The target is an SH3 domain-containing protein from Planomonospora, possibly just one domain of it.

Target sequence: MIFKRLAGTFTAAAIASGGFVALGTAATPAHAETVCAYKVRNVPSGNYLNVRRKPKKTSKVVDQIDPRYAVLGQCKLATANWRAVQGHKTITTGYVHKRYLKKVLKITR

Its site combines strands rich in valine, leucine, isoleucine and alanine with more polar, partly charged loops. The binder was a nanobody, whose binding loops are called CDR1, CDR2 and CDR3.

Starting sequence: QLQLVESGGGLVQAGGSMRLSCAASRNIYLNYMGWHRQAPGKQRELVAKIDLLGTYYADSVKGRFTISRDNTKNTVYLQMNSLKVEDTAVYYCAAANVNELRNYWGQGTQVTVSS

A model of the two together, with the target as the first chain:
Amino acid sequence: MIFKRLAGTFTAAAIASGGFVALGTAATPAHAETVCAYKVRNVPSGNYLNVRRKPKKTSKVVDQIDPRYAVLGQCKLATANWRAVQGHKTITTGYVHKRYLKKVLKITR
Amino acid sequence: QLQLVESGGGLVQAGGSMRLSCAASRNIYLNYMGWHRQAPGKQRELVAKIDLLGTYYADSVKGRFTISRDNTKNTVYLQMNSLKVEDTAVYYCAAANVNELRNYWGQGTQVTVSS
């Protein structure tokens, strides 16, 4: 009787029967999807926070964040000083320097 | 991977109401979901968004439009009341998940408000 287990978010499946041979499918580990919410800081009133294509200051701006509103981003930094976030104007995911963000909430599903 | 299908657009008289729907092909709980619109000759603009932190509305629609979502149906709605001729545009549903590093857009649905 053979039991299969799927890695990732799946329950390993079933079966065992009777005096012989088994085959299992490797399961992927369960994935808990996590996003973090950030308050914007260190942006002067009336300005936007630039979202960049690459995690560096000289990279092309691909979106902007209105600092009056919170932003969703990855909970882990993409590099030592840069965080992947979603911009507000074109909903483009890009990078901002961590100095402009304060984590306020972690959400796991 | 994520498909977004808008529905509910059409022709309506000024002062009327209309509800747009956006069906997603999978769970949208952690997503930014938004409605954008593009009038002829203009740039696409954010109309309303909903995420885990709340809702946002452009000043031009505040008090008239309501965004909501039903996570059990993977659907986002835009209720549009007191419609004006200047609300005439193609309305697009949009989604993003920062862990996927990409955006998803629907095909758009035309809303035409006649006087």
């Amino acid at each position: 009787m053979i039991f299969k287990r799927l890695a990732g978010t799946f329950t390993a499946a079933a079966i065992a029967s009777g005096g012989f041979v088994a085959l299992g499918t490797a399961a992927t580990p369960a994935h808990a999807e996590t996003v973090c919410a950030y308050k914007v800081r260190n942006v002067p009133s009336g300005n936007y926070l630039n979202v960049r294509r690459k995690p560096k200051k000289t990279s092309k701006v691909v979106d902007q964040i209105d600092p009056r509103y919170a932003v969703l981003g990855q909970c882990k930094l993409a590099t030592a000083n840069w965080r992947a976030v979603q911009g507000h104007k074109t909903i483009t995911t890009g990078y901002v320097h961590k100095r402009y963000l304060k984590k306020v909430l972690k959400i796991t599903r | 991977q994520l498909q977004l299908v808008e529905s509910g657009g059409g022709l309506v008289q000024a002062g009327g109401s209309m509800r747009l729907s956006c069906a997603a092909s999978r769970n949208i709980y952690l997503n930014y979901m938004g409605w954008h619109r593009q009038a002829p000759g203009k740039q696409r603009e954010l109309v309303a968004k909903i995420d885990l932190l709340g809702t946002y509305y452009a000043d031009s629609v505040k008090g008239r439009f309501t965004i909501s979502r039903d996570n059990t149906k993977n659907t986002v709605y835009l209720q549009m009341n007191s419609l004006k001729v200047e609300d005439t545009a193609v309305y697009y549903c949009a989604a993003a998940n920062v862990n996927e590093l990409r955006n998803y857009w629907g095909q758009g649905t035309q809303v035409t408000v006649s006087s």

Residues are numbered sequentially along each chain, without an antibody scheme, and every mutation is in the binder. All structures and binding effects were computed rather than measured, and could be mistaken.

At the start, CDR1 lay against target Glu33, Val35 and Arg109, with binder Tyr32 reaching target Gln86 and Ile91. CDR2 covered the hydrophobic target residues Ala37, Ala70, Leu72 and Ile107. In CDR3, Val98 sat among target Val35, Gly73, Gln74, Val85 and Gln86, while binder Asn99 hydrogen-bonded to the backbone of target Thr34. This was the first working design.

For binding to the target, Asn27→Tyr, Leu30→Glu and Leu53→Gln together were predicted to be very harmful. Binder Asn27 had touched target Arg109, Leu30 target Glu33, Val35 and Arg109, and Leu53 target Ala37 and Ala70. The mutant could not be placed reliably, so lost hydrophobic packing was only a plausible cause.

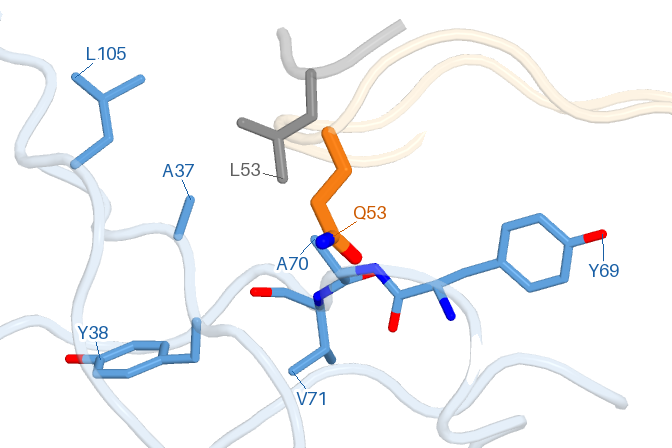
Leu53→Gln near target Ala37 and Ala70, with the old side chain gray, the new one orange and target residues blue. Throughout, dashed lines are the polar contacts of just the one model drawn; a bond that most other predictions lack is treated as absent in the text.

Grafting Leu30→Val, Leu52→Asp and Ala94→Val onto the working design loosened its predicted grip. The binder shifted, and its shorter Val30 held no lasting contact. Binder Asp52 stayed against target Ile107 and formed a salt bridge with target Arg109, while binder Val94 settled on target Ile91. These gains apparently did not repay the loss of the leucines.

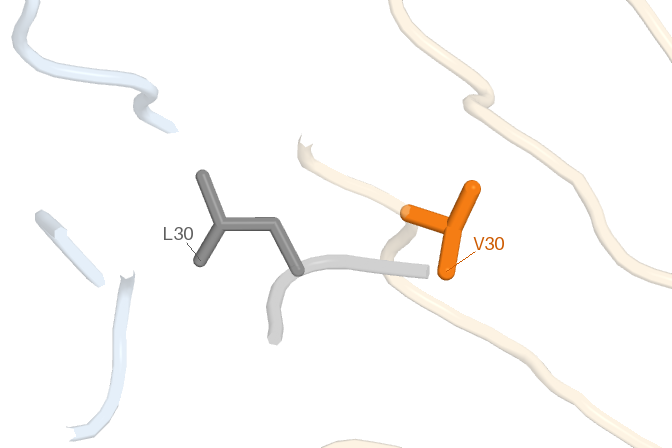
Leu30→Val, with no target residue near enough to draw.

The mutant carrying Leu30→Pro, Leu53→His and Val98→Ile was modelled as a much weaker binder. All three positions had supplied nonpolar packing, and no dependable complex emerged. Proline may have distorted CDR1, or the larger histidine and isoleucine may have fitted poorly.

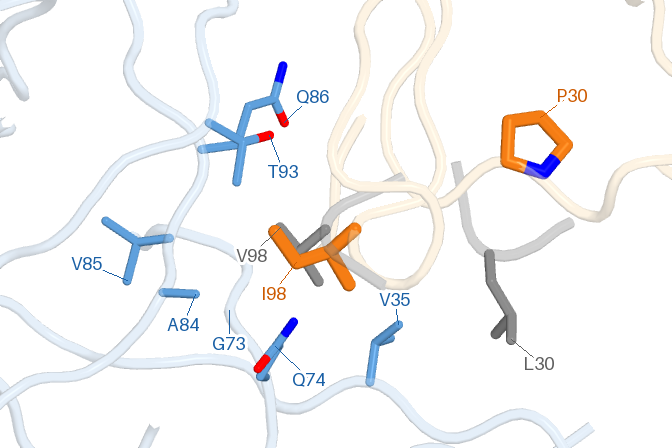
Val98→Ile and Leu30→Pro, shown with target Val35, Gln74 and Gln86.

For predicted binding, Ala95→Tyr with Val98→Ser was severely damaging. The binder moved, its Tyr95 lost alanine's faint contact with target Ile91, and its Ser98 only grazed the surface where valine had nestled and made a backbone hydrogen bond to target Gln74. Small, polar serine probably filled that space badly, though the tyrosine could also have contributed.

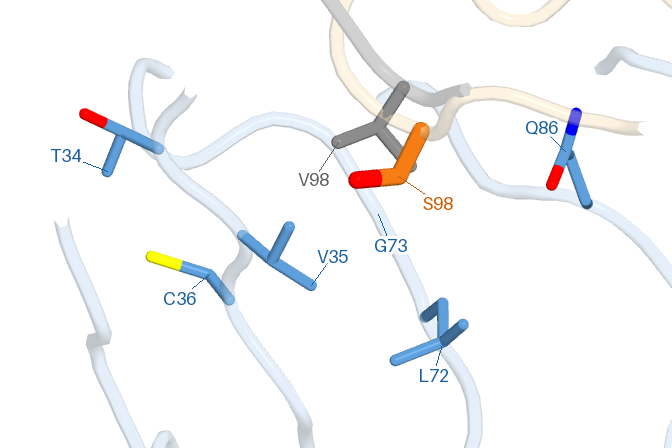
Val98→Ser beside target Val35, Gly73 and Gln86.

Adding Tyr32→Phe and Asn103→Ser improved the computed grip. Without the hydroxyl, binder residue 32 kept target Gln86 and Ile91 and also reached target Thr93. In CDR3, Ser103 replaced a glancing contact with a hydrogen bond to the backbone of target Ile91. Either could have helped. The binder shifted, bringing its Leu53 onto target Val71 and drawing its Leu30 and Val98 off target Val35. This mutant became the working design.

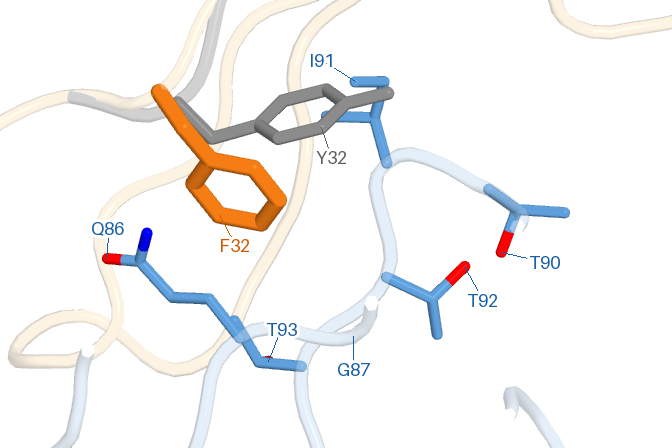
Tyr32→Phe among target Gln86, Ile91 and Thr93.

With Phe32→Leu and Leu53→Asp, the design was predicted to bind about equally well. Binder Leu32 kept target Gln86 and Ile91, trading target Thr93 for His88. Binder Asp53 gave up target Val71 and Leu72 but hydrogen-bonded to the backbone of target Ala70, as framework His36 did to that of target Lys89. New polar bonds may have offset lost packing. Neither mutation was kept.

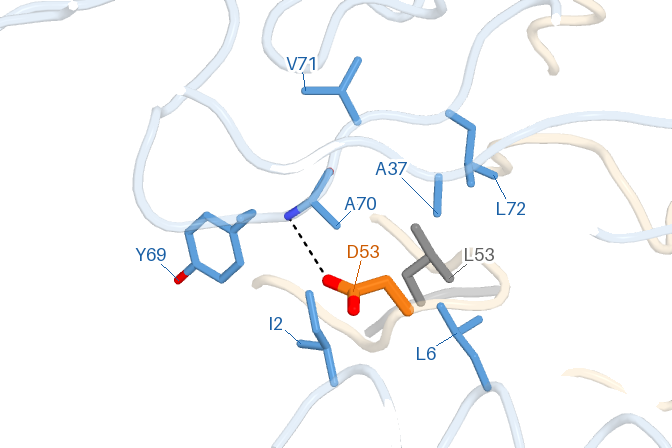
Leu53→Asp near target Ala70, Val71 and Leu72.

Leu53→Gln with Asn99→Ser was very harmful to modelled binding. The pair removed the leucine covering target Ala70, Val71 and Leu72 and the amide bonded to target Thr34. Serine may have been too short to replace that amide, but there was no trustworthy structure to check.

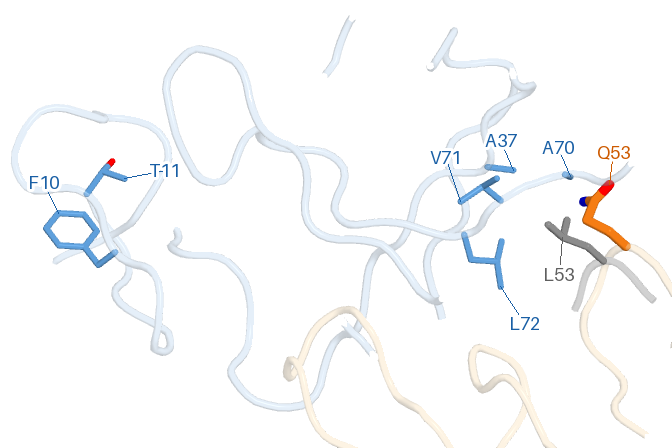
Leu53→Gln with target Ala37, Ala70, Val71 and Leu72.

Introducing Thr55→Asn and Leu101→Ile weakened the expected hold on the target. CDR2 position 55 made no stable contact in either form, while CDR3 Ile101 lost leucine's light touch on target Gln74, Ala84, Thr93 and Tyr95. Binder Phe32 left target Thr93, but binder Val98 regained target Val35. These small changes did not clearly explain the decline.

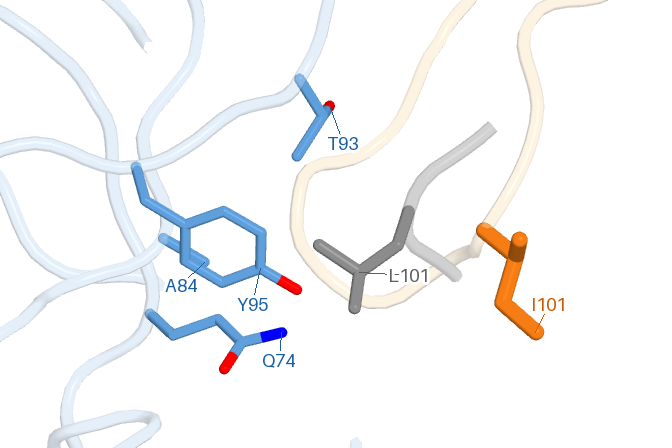
Leu101→Ile near target Gln74, Ala84, Thr93 and Tyr95.

The Tyr56→Phe and Asn99→Gly mutant was a far weaker binder in the prediction. In a shifted complex, CDR2 Phe56 lost tyrosine's faint contacts with target Tyr69, His88 and Lys89. Binder Gly99, lacking a side chain, no longer bonded to target Thr34 and may also have made CDR3 more flexible.

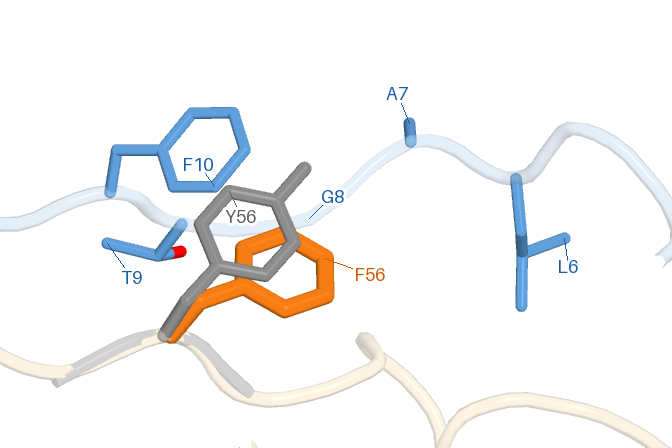
Tyr56→Phe, shown with target Leu6 through Phe10.

For binding, Phe32→Met, Tyr56→Arg and Leu101→Pro were predicted to be beneficial. The binder's flexible Met32 lay against target Gln86, Ile91 and Thr92. Its Arg56 only brushed the surface, now including the oppositely charged target Asp66. Its Pro101 had no persistent contact but may have stiffened CDR3. Hydrogen bonds appeared from binder His36 to target Thr90 and from binder Asn99 to target Gln74, while that of binder Ser103 disappeared. No single mutation could be credited, and all three entered the working design.

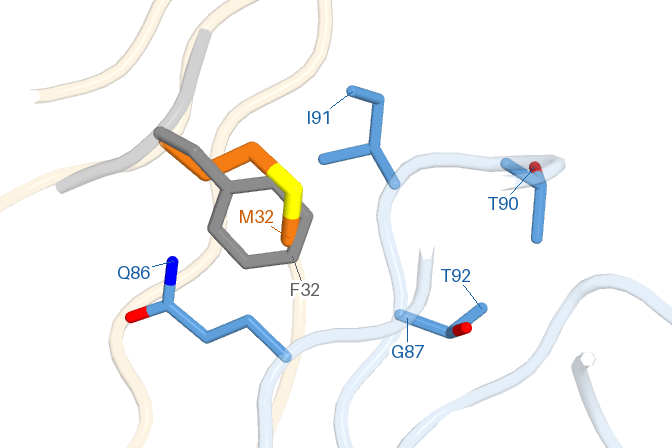
Phe32→Met among target Gln86, Ile91 and Thr92.

Grafting on Met32→Leu, Leu53→Asp and Asn97→Ser greatly loosened the modelled grip and left the binder's placement uncertain. Binder Asn97 had only skimmed target Gln86 and Thr93, and binder Leu32 and Asp53 had been tolerated together earlier. The serine or the changed background might have made the difference, a warning that tolerance need not transfer between designs.

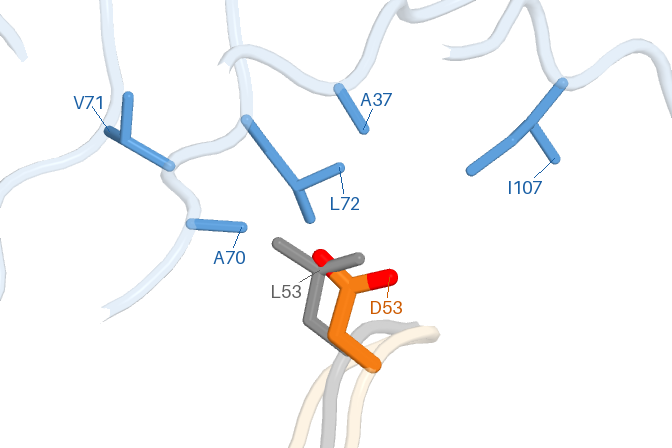
Leu53→Asp beside target Ala70, Val71 and Leu72.

Carrying Leu52→Asp and Asn99→Gly, the design was computed to be a weaker binder. Binder Asp52 touched target Leu72 as well as Ile107, placing a charge on a nonpolar surface, which is usually costly. Binder Gly99 lost the hydrogen bonds to target Thr34 and Gln74. As the binder moved, its Asn27 left target Arg109 and its Leu30 left target Glu33 and Thr34, although its Val98 gained packing.

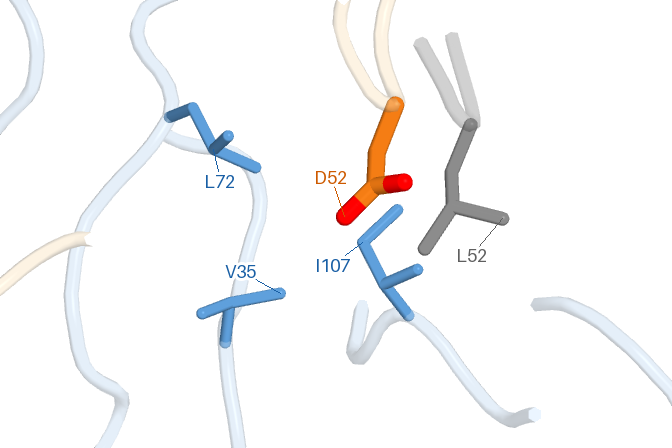
Leu52→Asp near target Val35, Leu72 and Ile107.

Asp51→Asn with Leu52→Ile was favorable for predicted binding. Binder Asn51 stayed on target Leu72, and binder Ile52 spanned target Leu72 and Ile107, where leucine had reached only the latter. Removing a charge and reshaping a hydrophobic side chain plausibly suited this greasy patch. Binder Lys49 also gained packing and a hydrogen bond at target His88, and binder Leu53 reached target Ala37, though some contacts elsewhere lapsed. Both mutations joined the working design.

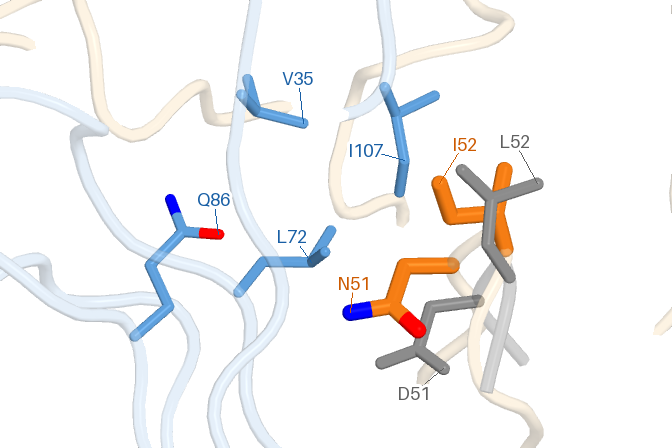
Asp51→Asn and Leu52→Ile by target Leu72 and Ile107.

Adding Tyr29→Phe, Met32→Phe and Asn51→Tyr sharply reduced the expected grip. Binder Phe29 kept target Arg109, binder Phe32 added target Leu72, and binder Tyr51 hydrogen-bonded to the backbone of target Ala70. However, binder Lys49 lost its bonds to the backbone of target Gly87 and Thr90, and binder Leu53 left target Val71. The bulkier rings may have made their contacts at their neighbors' expense.

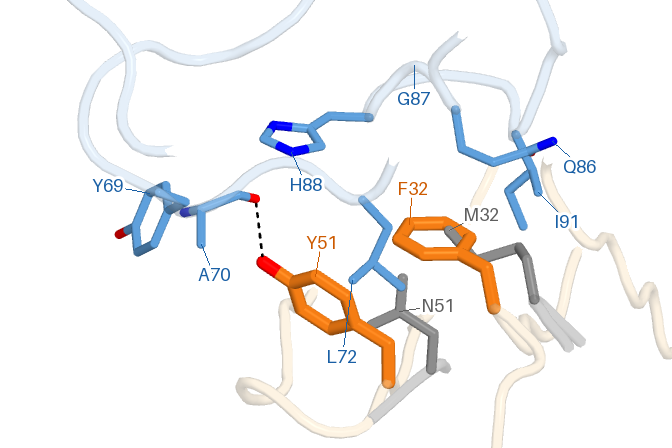
Met32→Phe and Asn51→Tyr with target Ala70, Leu72 and Ile91.

The mutant with Leu30→Phe, Lys49→Asp and Asn51→Met was predicted to bind much more weakly. Binder Lys49 had hydrogen-bonded to the backbone of target Gly87, His88 and Thr90, whereas aspartate scarcely reached that loop. A short acid cannot donate to backbone carbonyls as lysine does. Binder Phe30 and Met51 widened their contacts, but the complex shifted and binder Ile52 and Leu53 both came off target Leu72.

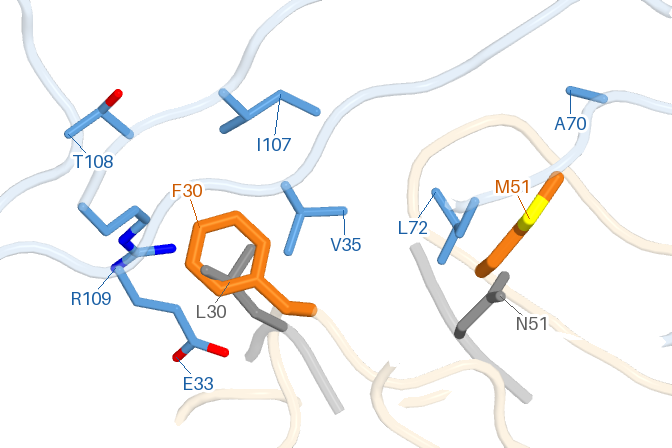
Leu30→Phe and Asn51→Met with target Val35, Leu72, Ile107 and Arg109.

For computed binding, Met32→Tyr with Arg56→Tyr was harmful. Both restored starting residues. Binder Tyr32 touched target Gln86 and Ile91, but binder His36 lost the latter, and binder Tyr56 only grazed target His88, where arginine had rested. Binder Glu100 also approached target Glu33, a potentially repulsive pairing.

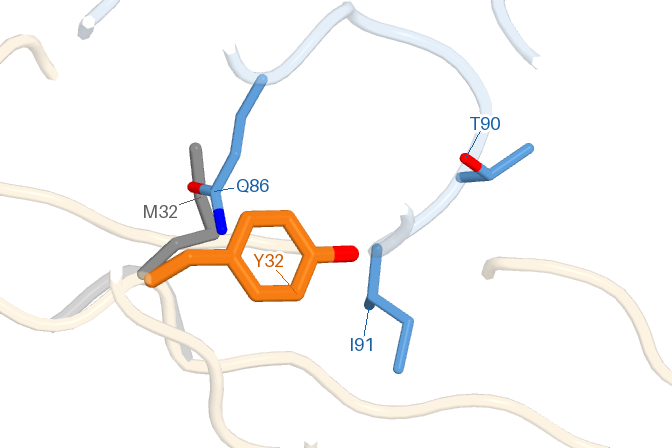
Met32→Tyr beside target Gln86, Thr90 and Ile91.

Grafting on Arg56→Phe and Asn99→Ala greatly weakened the predicted hold. The binder shifted, with its residue 56 moving from target His88 to Lys89. Alanine could not reproduce the side-chain hydrogen bond to target Thr34, again suggesting a role for the asparagine.

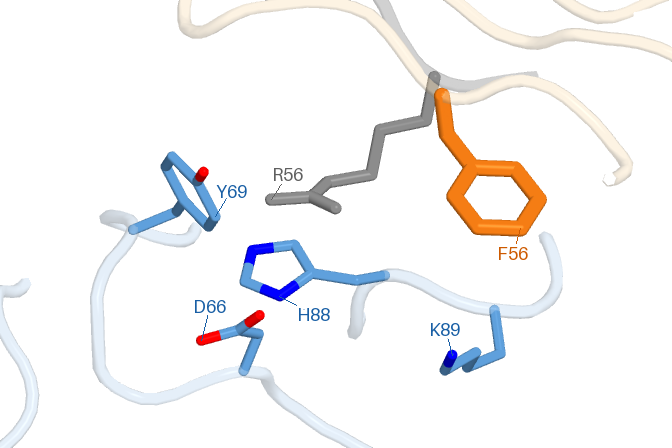
Arg56→Phe near target Asp66, His88 and Lys89.

With Gly34→Trp, Ala96→Ser and Val98→Arg, the design was modelled as a far poorer binder. Binder Gly34 had made no regular contact, binder Ala96 had rested on target Ile91, and binder Val98 had been closely surrounded. Tryptophan and arginine may have been too large, although no credible arrangement was available to show it.

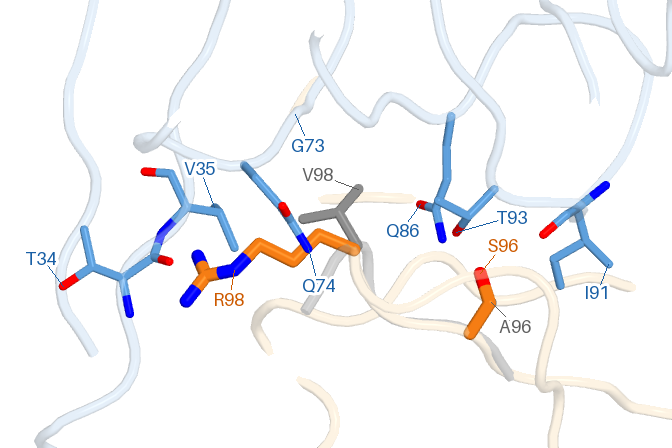
Val98→Arg and Ala96→Ser with target Val35, Gln74, Gln86 and Ile91.

Tyr29→Gln, Ala96→Ile and Asn99→Thr were highly detrimental to expected binding. They replaced the ring lying on target Arg109, enlarged the side chain against target Ile91 and removed the amide bonded to target Thr34. The new contacts could not be established.

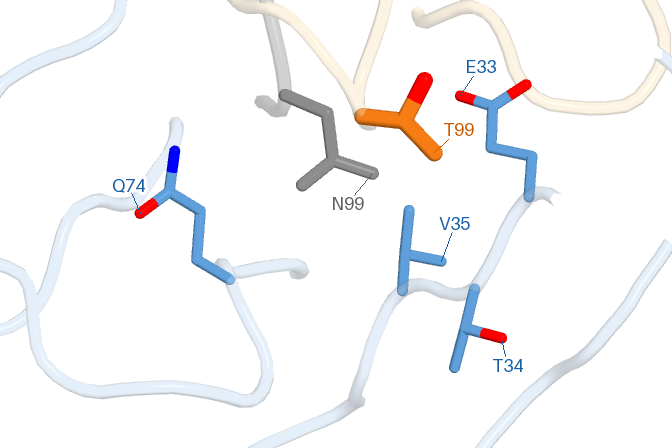
Asn99→Thr near target Glu33, Thr34 and Gln74.

The best design overall therefore carried Tyr32→Met, Asp51→Asn, Leu52→Ile, Tyr56→Arg, Leu101→Pro and Asn103→Ser, and was predicted to bind far better than the start, with a confidently modelled interface.

Final sequence: QLQLVESGGGLVQAGGSMRLSCAASRNIYLNMMGWHRQAPGKQRELVAKINILGTRYADSVKGRFTISRDNTKNTVYLQMNSLKVEDTAVYYCAAANVNEPRSYWGQGTQVTVSS

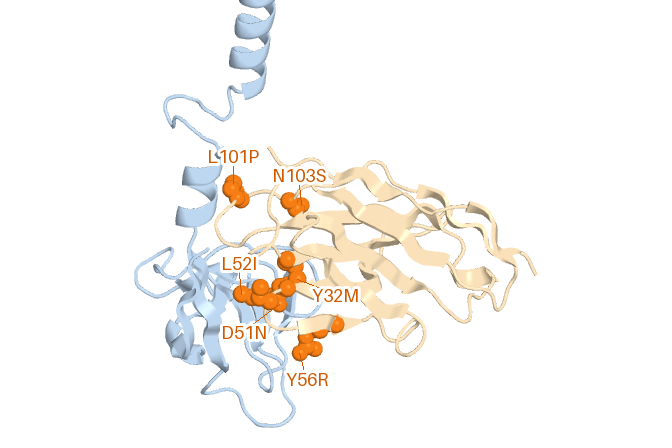
The final complex, with the target pale blue, the binder pale orange and side chains that differ from the start as orange spheres.

The predictions favored a binder that covered the target's strands with aliphatic side chains and hydrogen-bonded to its exposed backbone. In CDR2, this meant Ile52 and Leu53, beside a small neutral Asn51, over the patch around target Leu72. Binder Lys49 supplied a long donor to the target's Gly87 to Thr90 loop, with binder Arg56 against target His88. In CDR1, Asn27 and Tyr29 lay on target Arg109, Leu30 bridged target Glu33, Val35 and Arg109, and a nonpolar binder residue 32, methionine in the best design, met target Ile91 alongside binder His36 and Ala96. In CDR3, compact Val98 fitted between target Gln74 and Gln86, while the amides of binder Asn97 and Asn99 bonded to target Glu33 and Thr34.

The predictions disfavored every mutant that replaced binder Leu30, Val98 or Asn99, put an acid at binder position 49 or 52, or enlarged position 51 or 96. Because mutations always came in groups, these preferences remained inferences. Extra contacts were a poor guide by themselves, especially when they came with the loss of existing packing or hydrogen bonds to the target's backbone.